Engineer: The target is the ATP synthase epsilon chain from Bacillota: MPEKPQTKRIWLEVVTPSKLELRKEVEYVVVPTIDGIIGILPGHIRLMTPLATGVLRYKIDNQDYYMAVSEGYLEVTPHKVIVLAEAADLPEEIDVQQALAEKRKAEAEMYKPFSQNMEIALSRAISKLEVARKTGQKIE

The starting nanobody, numbered sequentially like the target, is: EVQLVESGGGVVQPGGSLRLSCVASRITFSENAMAWYRQTPGNQRDWLATISPYGLTLYADSVKGRFTVSRDNAKNTVYLQMNSLRPEDTALYYCRDLTDDYWGQGTLVTVSS

The two are predicted to dock like this:
Amino acid sequence: MPEKPQTKRIWLEVVTPSKLELRKEVEYVVVPTIDGIIGILPGHIRLMTPLATGVLRYKIDNQDYYMAVSEGYLEVTPHKVIVLAEAADLPEEIDVQQALAEKRKAEAEMYKPFSQNMEIALSRAISKLEVARKTGQKIE
Amino acid sequence: EVQLVESGGGVVQPGGSLRLSCVASRITFSENAMAWYRQTPGNQRDWLATISPYGLTLYADSVKGRFTVSRDNAKNTVYLQMNSLRPEDTALYYCRDLTDDYWGQGTLVTVSS
Repeated sequence: MPEKPQTKRIWLEVVTPSKLELRKEVEYVVVPTIDGIIGILPGHIRLMTPLATGVLRYKIDNQDYYMAVSEGYLEVTPHKVIVLAEAADLPEEIDVQQALAEKRKAEAEMYKPFSQNMEIALSRAISKLEVARKTGQKIE
Repeated sequence: EVQLVESGGGVVQPGGSLRLSCVASRITFSENAMAWYRQTPGNQRDWLATISPYGLTLYADSVKGRFTVSRDNAKNTVYLQMNSLRPEDTALYYCRDLTDDYWGQGTLVTVSS
């Protein structure tokens, strides 16, 4: 079956207050938003929507990559995806023991009146741990 | 060469307002995310606000509702409107190009009676 895949690419930029975390040409990106998880292919129409805390996935050369993202906005044009996030963590930036401690702290606060800060903190920790698991890091 | 030049700093009474400007010397300004930070002596720079190329904004909790970031891409300028200023807002204020990682030299804001 002689089909030669034509791989179109779109720029993915992930920006936090501290730095540009990622700038890569990717085959697609899957982004958590407040309205659900959406997939963005090259040539996507313009879209601007709030980001949800979760796991961002992108593909390069038929290989999946992952990073944790937290709170922000997604900006899409036909040629570029900008993720403007309050926090973002590549797999190599995740300290699994620290993420486990953050998760335990957020869970311990669940007996108090709920606050949005505790729910966000738990989601951030879970997202970091999921990225670590998907990229082969050992979680204890 | 890229230069970011902040201006608009000065001395203001508590409760007052100032508008900071940051002018960029590159024609690619309109494609870049820009941010404001501030620094007090002996401390690391604190992030305040970020603005995307298309005008989406993020704010630190400490300044939400008091500070507004905006941009004019035709003038290669980003602004920080600071209202209801407090003595703890006294700092050196920096503009940063987050996309290409350039910093300005800063403009001093002093809030005192």

Analyst: The structures are computed, so every binding effect drawn from them is a prediction rather than a measurement.

Engineer: Is binding impaired by L58V+L98H in the nanobody?

Analyst: Yes, it's predicted to be badly impaired. In the parent, our best design so far, L58 in CDR2 rests against target Y73, L84 and E86, while L98 in CDR3 meets target V15. The candidate has no reliable placement on the target. Valine shortens one hydrophobic side chain and histidine makes the other more polar, so either could be responsible.

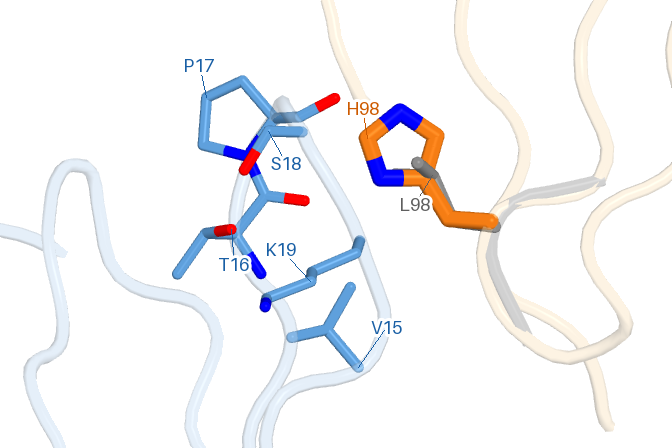
L98H is overlaid on the parent's pose near target V15, P17 and K19, with the old side chain gray, the new one orange and target residues blue. Each close-up shows one of several predicted models, with close polar atoms joined by dashes; a bond that most other predictions lack is treated as absent in the text.

Engineer: What's the binding verdict on S52R?

Analyst: Unfavorable: much weaker predicted binding. The parent's S52, in CDR2, hydrogen-bonds to target E75. Arginine could in principle pair with that glutamate, but no convincing complex emerges. It may simply be too large for the space serine occupies.

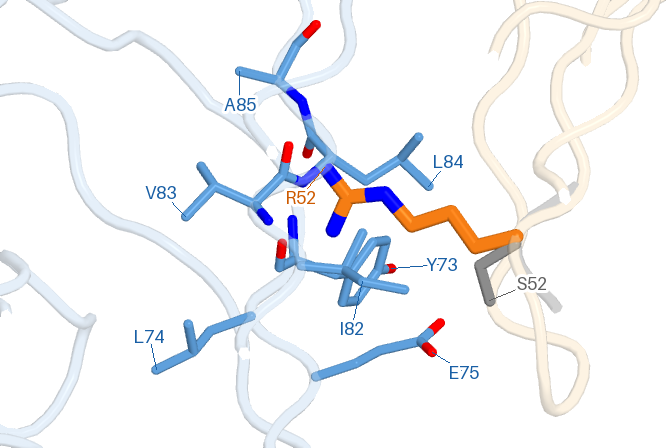
S52R is overlaid on the parent's pose near target E75, I82 and L84.

Engineer: Would P53A+L58Y hurt the binder's grip?

Analyst: Yes, it's expected to weaken binding greatly. The parent's P53 holds its ring against target I82, and L58 lies against target Y73 and L84. Alanine may loosen CDR2, or tyrosine may crowd the interface, but the candidate's position is uncertain and the two effects can't be separated.

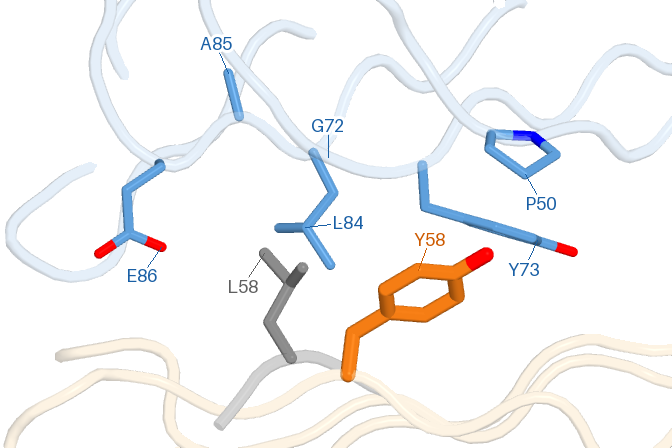
L58Y is shown with target Y73, L84 and E86.

Engineer: Does R96L impair binding?

Analyst: Yes, predicted binding is weaker. R96 in CDR3 donates a hydrogen bond to the backbone of target S18. Leucine's side chain has no donor, which plausibly explains why this candidate lacks a dependable binding mode.

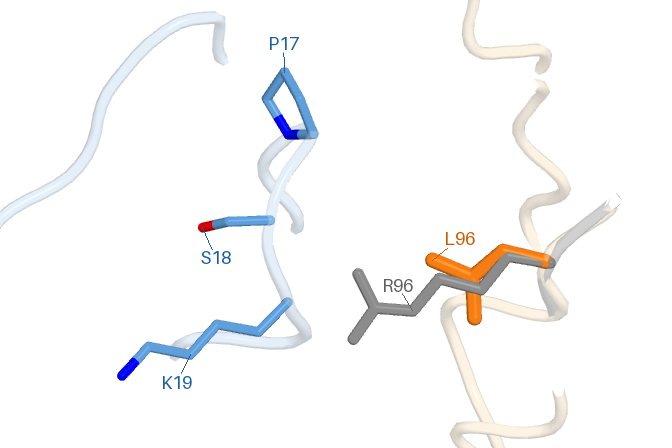
R96L is overlaid on the parent's pose near target P17, S18 and K19.

Engineer: What's the verdict on P53L?

Analyst: Unfavorable: weaker modelled binding. The proline's contact with target I82 gives way to an uncertain arrangement. Leucine is hydrophobic too, so proline's compact shape or its restraint on the backbone probably matters. The starting design remains the parent.

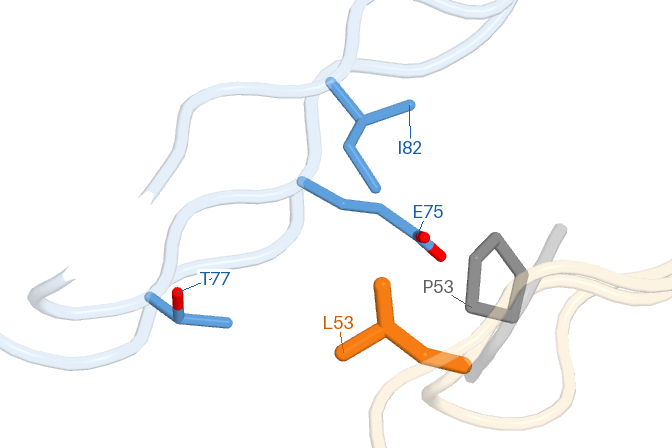
P53L is shown with target E75, T77 and I82.

Engineer: Would Y54R+T57N hurt the grip on the target?

Analyst: No, it's predicted to improve it greatly, and this becomes the parent. In CDR2, Y54 lies against target R46, M48, E75 and T77. R54 keeps the M48 and E75 contacts, and its backbone hydrogen-bonds to E75. Binder position 57 only grazes target Y73, before and after.

Elsewhere, binder E31 gains a backbone hydrogen bond with target K80, and binder L98 reaches target K19. That suggests a subtle reseating of the nanobody, though neither substitution can take the credit alone.

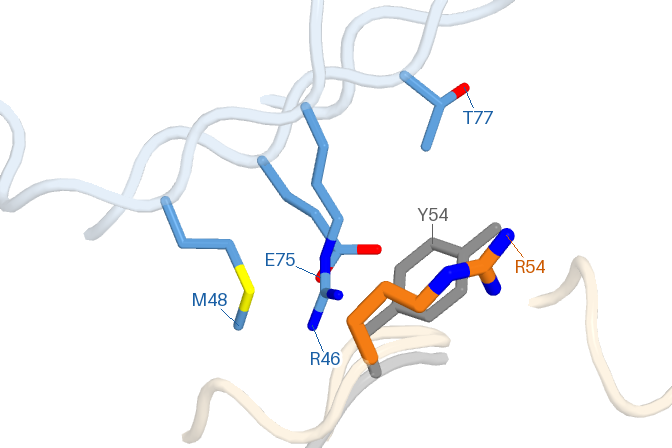
Y54R is shown with target R46, M48, E75 and T77.

Engineer: Is binding impaired by L56P?

Analyst: Yes, severely, in the prediction. L56 in CDR2 nestles against target M48, Y73 and E75, and with proline there is no trustworthy placement. Proline lacks leucine's reach, removes a backbone NH and restricts the backbone, so it may both strip contacts and distort the loop.

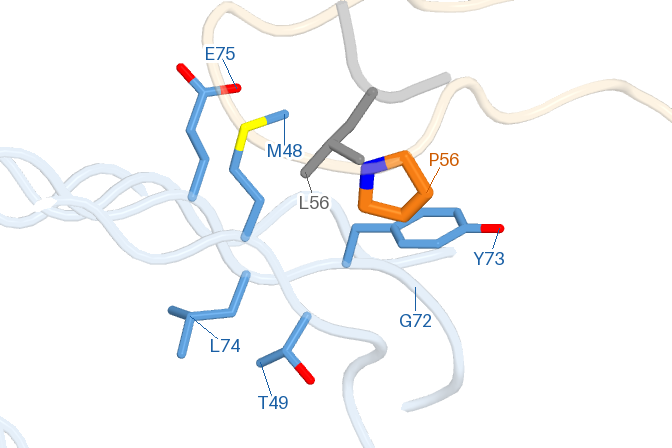
L56P is overlaid on the parent's pose near target M48, Y73 and E75.

Engineer: What's the binding verdict on D100N?

Analyst: Unfavorable: far weaker computed binding. D100 in CDR3 forms a salt bridge with target R23, whereas asparagine finds no stable partner. Binder L98 also loses target V15 and K19. Since asparagine is nearly the same size but neutral, the charge probably anchors this stretch of the loop.

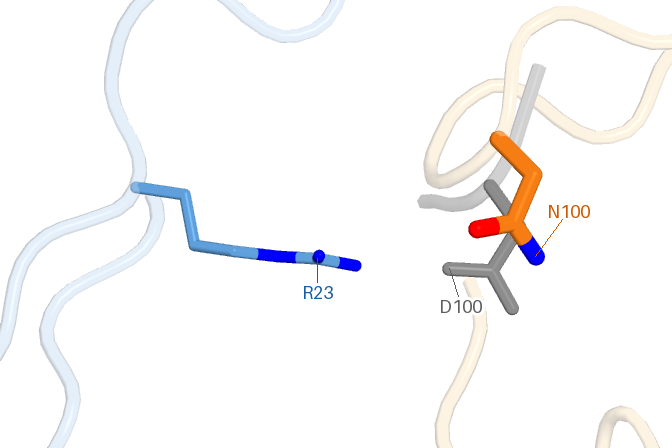
D100N is shown with target R23.

Engineer: Would N57A loosen the binder's grip?

Analyst: No, it's predicted to tighten it, so A57 is carried forward. Like asparagine, alanine at this CDR2 position only brushes target Y73, so its own contacts don't explain the gain. Binder E31 acquires a salt bridge with target K80, which may reflect an indirect shift in how the loops sit.

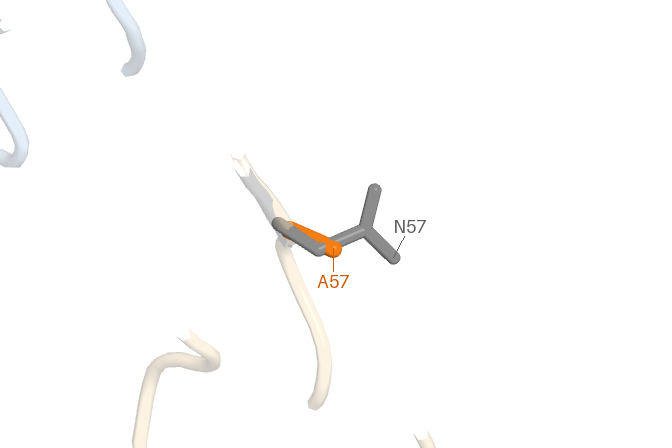
N57A is shown with no target residue close enough to draw.

Engineer: Is binding impaired by L58M?

Analyst: Yes, modelled binding is far weaker. Binder L58 touches target Y73 and L84, and methionine keeps both while extending to target P17 and A85. Those contacts don't explain the loss, though a more flexible side chain can cost more to hold in place.

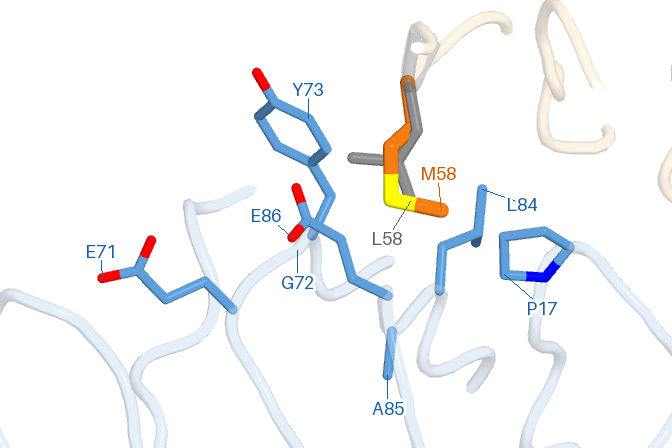
L58M is shown with target P17, Y73, L84 and A85.

Engineer: What's the verdict on P53Y+L56N?

Analyst: Unfavorable: much weaker predicted binding. The parent sets P53 against target I82 and L56 against target M48, Y73 and E75, while the candidate has no well-defined complex. A bulky ring replaces the compact proline and a polar amide replaces a hydrophobic side chain, and either could disrupt CDR2's fit.

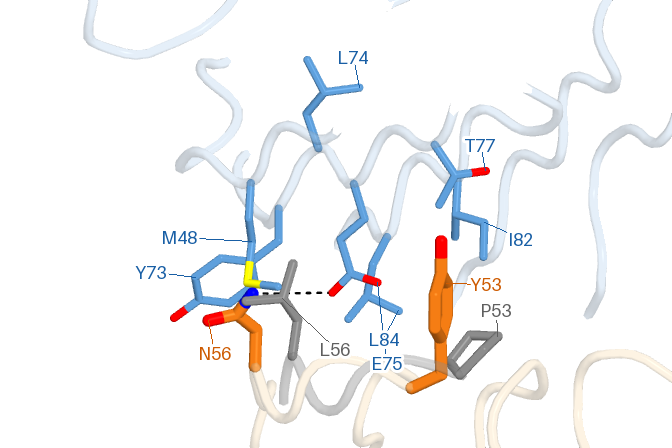
P53Y+L56N is shown with target M48, Y73, E75 and I82.

Engineer: Would A33V hurt the binder's hold?

Analyst: No, it's expected to improve it, and this is the new parent. A33 in CDR1 scarcely reaches target V15. Valine's extra methyl groups meet target V15, I82 and L84, apparently filling a gap over these hydrophobic strand residues. The gain comes even though binder E31 loses its salt bridge with target K80.

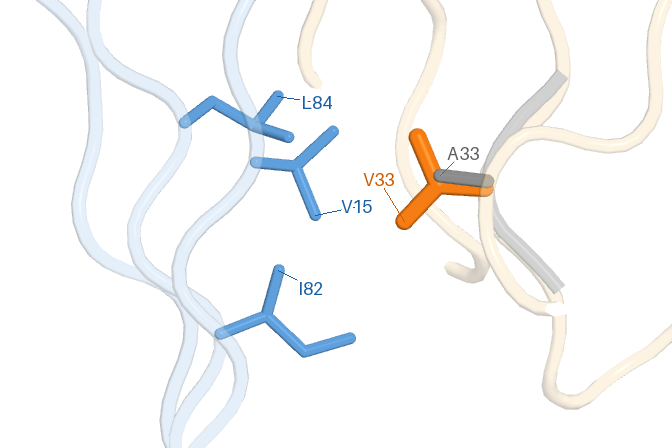
A33V is shown with target V15, I82 and L84.

Engineer: Does P53D impair binding?

Analyst: Yes, the predicted loss is large. Aspartate trades proline's contact with target I82 for a salt bridge with target K80, but it also sits near the negative charge of target E75. Binder V33 loses target I82, and binder R54 loses target M48 and its backbone bond to E75. Binder L56 picks up target L84, yet repulsion and disturbed packing seem to outweigh the gains.

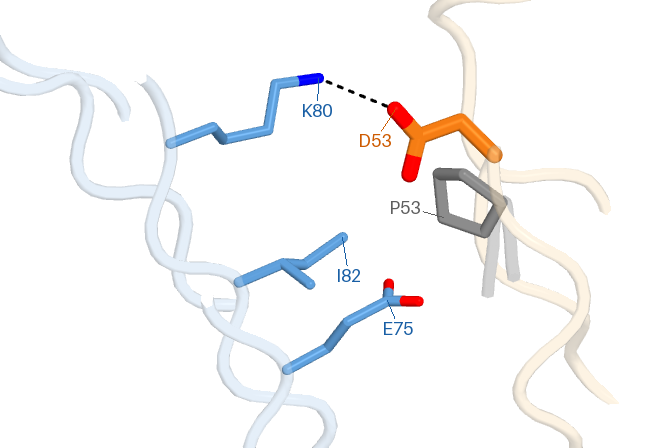
P53D is shown with target E75, K80 and I82.

Engineer: What's the binding verdict on R54L?

Analyst: Indifferent: no real change is predicted, so the parent stays. Here R54 contacts target M48, E75 and T77, with its positive charge close to that of target R46. Leucine removes that charge and lies against R46, M48 and E75. The backbone hydrogen bond to E75 survives, and may matter more than the side chain's identity.

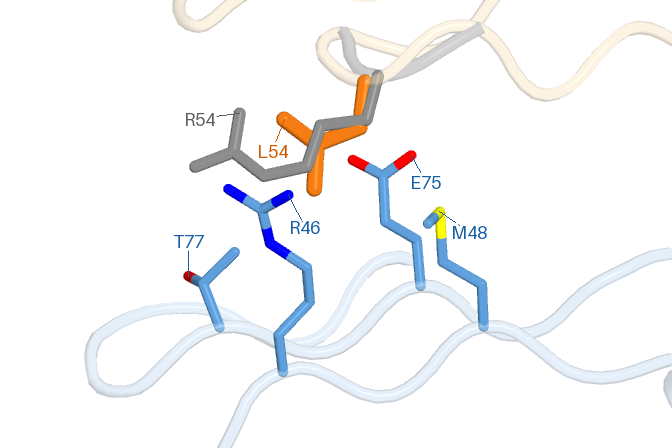
R54L is shown with target R46, M48, E75 and T77.

Engineer: Would L58M hurt the grip of the present parent?

Analyst: No, predicted binding holds about steady, and the parent keeps leucine. L58 meets target G72, Y73 and L84, while methionine meets target P17, Y73, L84, A85 and E86. Binder E31 also regains its salt bridge with target K80. This parent differs from the one that suffers from L58M only by A33V, so valine's packing may make the interface more forgiving.

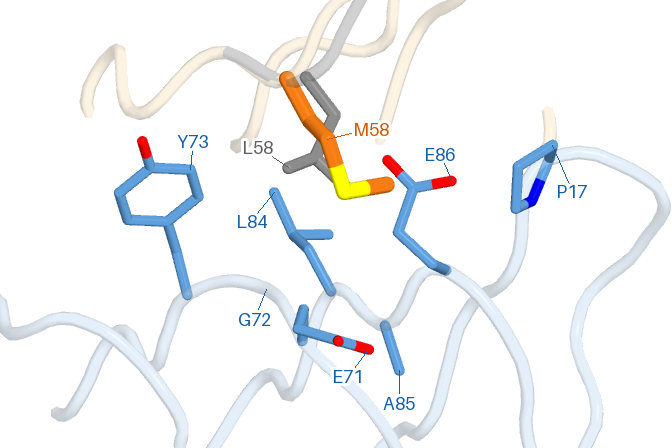
L58M is shown with target P17, Y73, L84, A85 and E86.

Engineer: Is binding impaired by R54Y, which restores the starting residue?

Analyst: No, it's preserved in the prediction, and the parent is unchanged. Tyrosine keeps arginine's contacts with target M48, E75 and T77, including the backbone bond to E75, and it both touches and hydrogen-bonds to target R46. Arginine therefore seems dispensable in this background, another reason not to credit it alone for the Y54R+T57N gain.

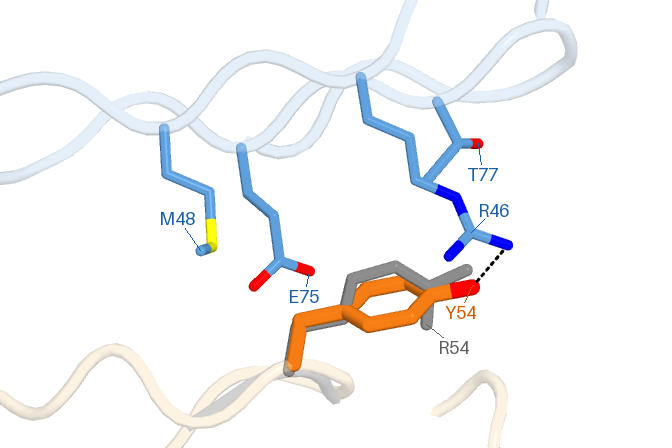
R54Y is shown with target R46, M48, E75 and T77.

Engineer: What's the verdict on S52H?

Analyst: Unfavorable: far weaker computed binding. Binder S52 hydrogen-bonds to target E75 and fits against target L84, whereas the histidine candidate can't be placed with confidence. As with arginine, the likely problem is bulk in a tight space.

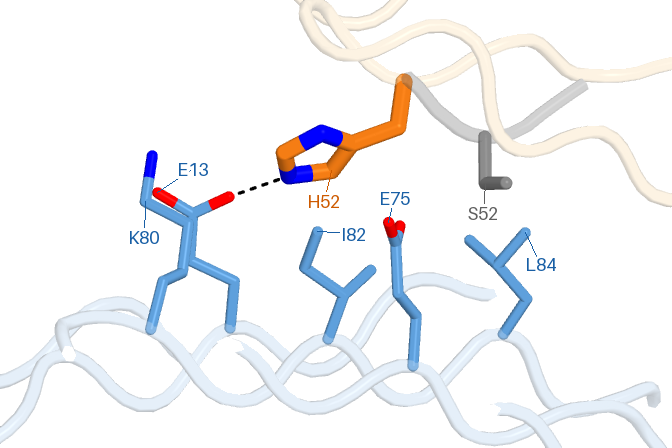
S52H is shown with target E75, I82 and L84.

Engineer: Would S52G+T99D hurt the binder's grip?

Analyst: Yes, it's predicted to weaken it sharply. Glycine lacks serine's hydroxyl and only skims target E75 and L84, although binder L56 gains a backbone bond to E75. In CDR3, T99 makes only glancing contact with target E13, L20 and R23. Aspartate there gains a salt bridge with target K80 and a backbone bond with R23, but approaches the negatively charged E13.

Meanwhile, binder D100 loses its salt bridge with target R23, and binder L98 loses target K19. The new polar contacts seem a poor trade for the old ones, though the blame can't be divided between the substitutions.

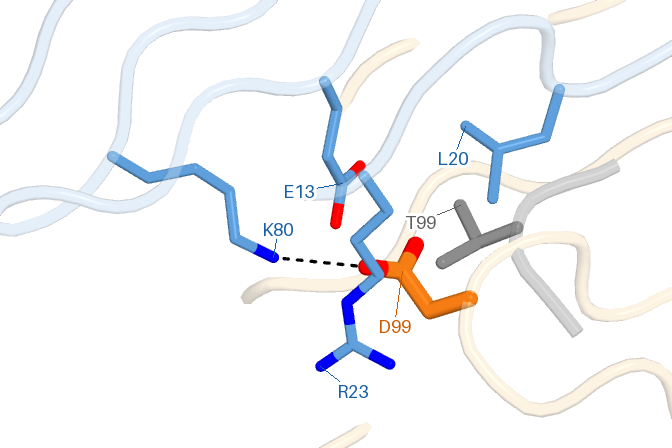
T99D is shown with target E13, L20, R23 and K80.

Engineer: Which design comes out best overall?

Analyst: The one carrying A33V+Y54R+T57A, which is predicted to bind far better than the start and has a confidently modelled interface: EVQLVESGGGVVQPGGSLRLSCVASRITFSENVMAWYRQTPGNQRDWLATISPRGLALYADSVKGRFTVSRDNAKNTVYLQMNSLRPEDTALYYCRDLTDDYWGQGTLVTVSS

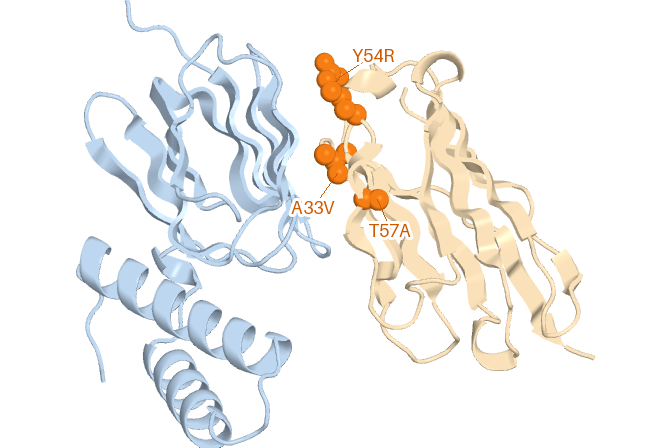
The whole final complex shows the target in pale blue and the binder in pale orange, with side chains that differ from the start as orange spheres.

Engineer: What does this target want from a binder?

Analyst: The predictions favor closely fitted hydrophobic side chains over its strands: binder V33 against target V15, I82 and L84, P53 against I82, L56 against M48 and Y73, L58 against Y73 and L84, and L98 against V15 and K19.

They also favor specific polar partners: a small serine at 52 for target E75, arginine at 96 for the target S18 backbone, and a negative charge at 100 for target R23. The binder's framework residues Y37 and W47 engage target P17, and its E31 bonds with target K80, though no candidate varies them. Binder position 54 accepts arginine, leucine or tyrosine in the final background, each keeping the backbone bond to target E75, and alanine is preferred to asparagine at 57.

The predictions argue against bulk at 52, replacing proline at 53, putting proline at 56 and neutralizing 100. Methionine at 58 depends on the background, and acidic side chains near target E75 or E13 look risky even when they gain a salt bridge.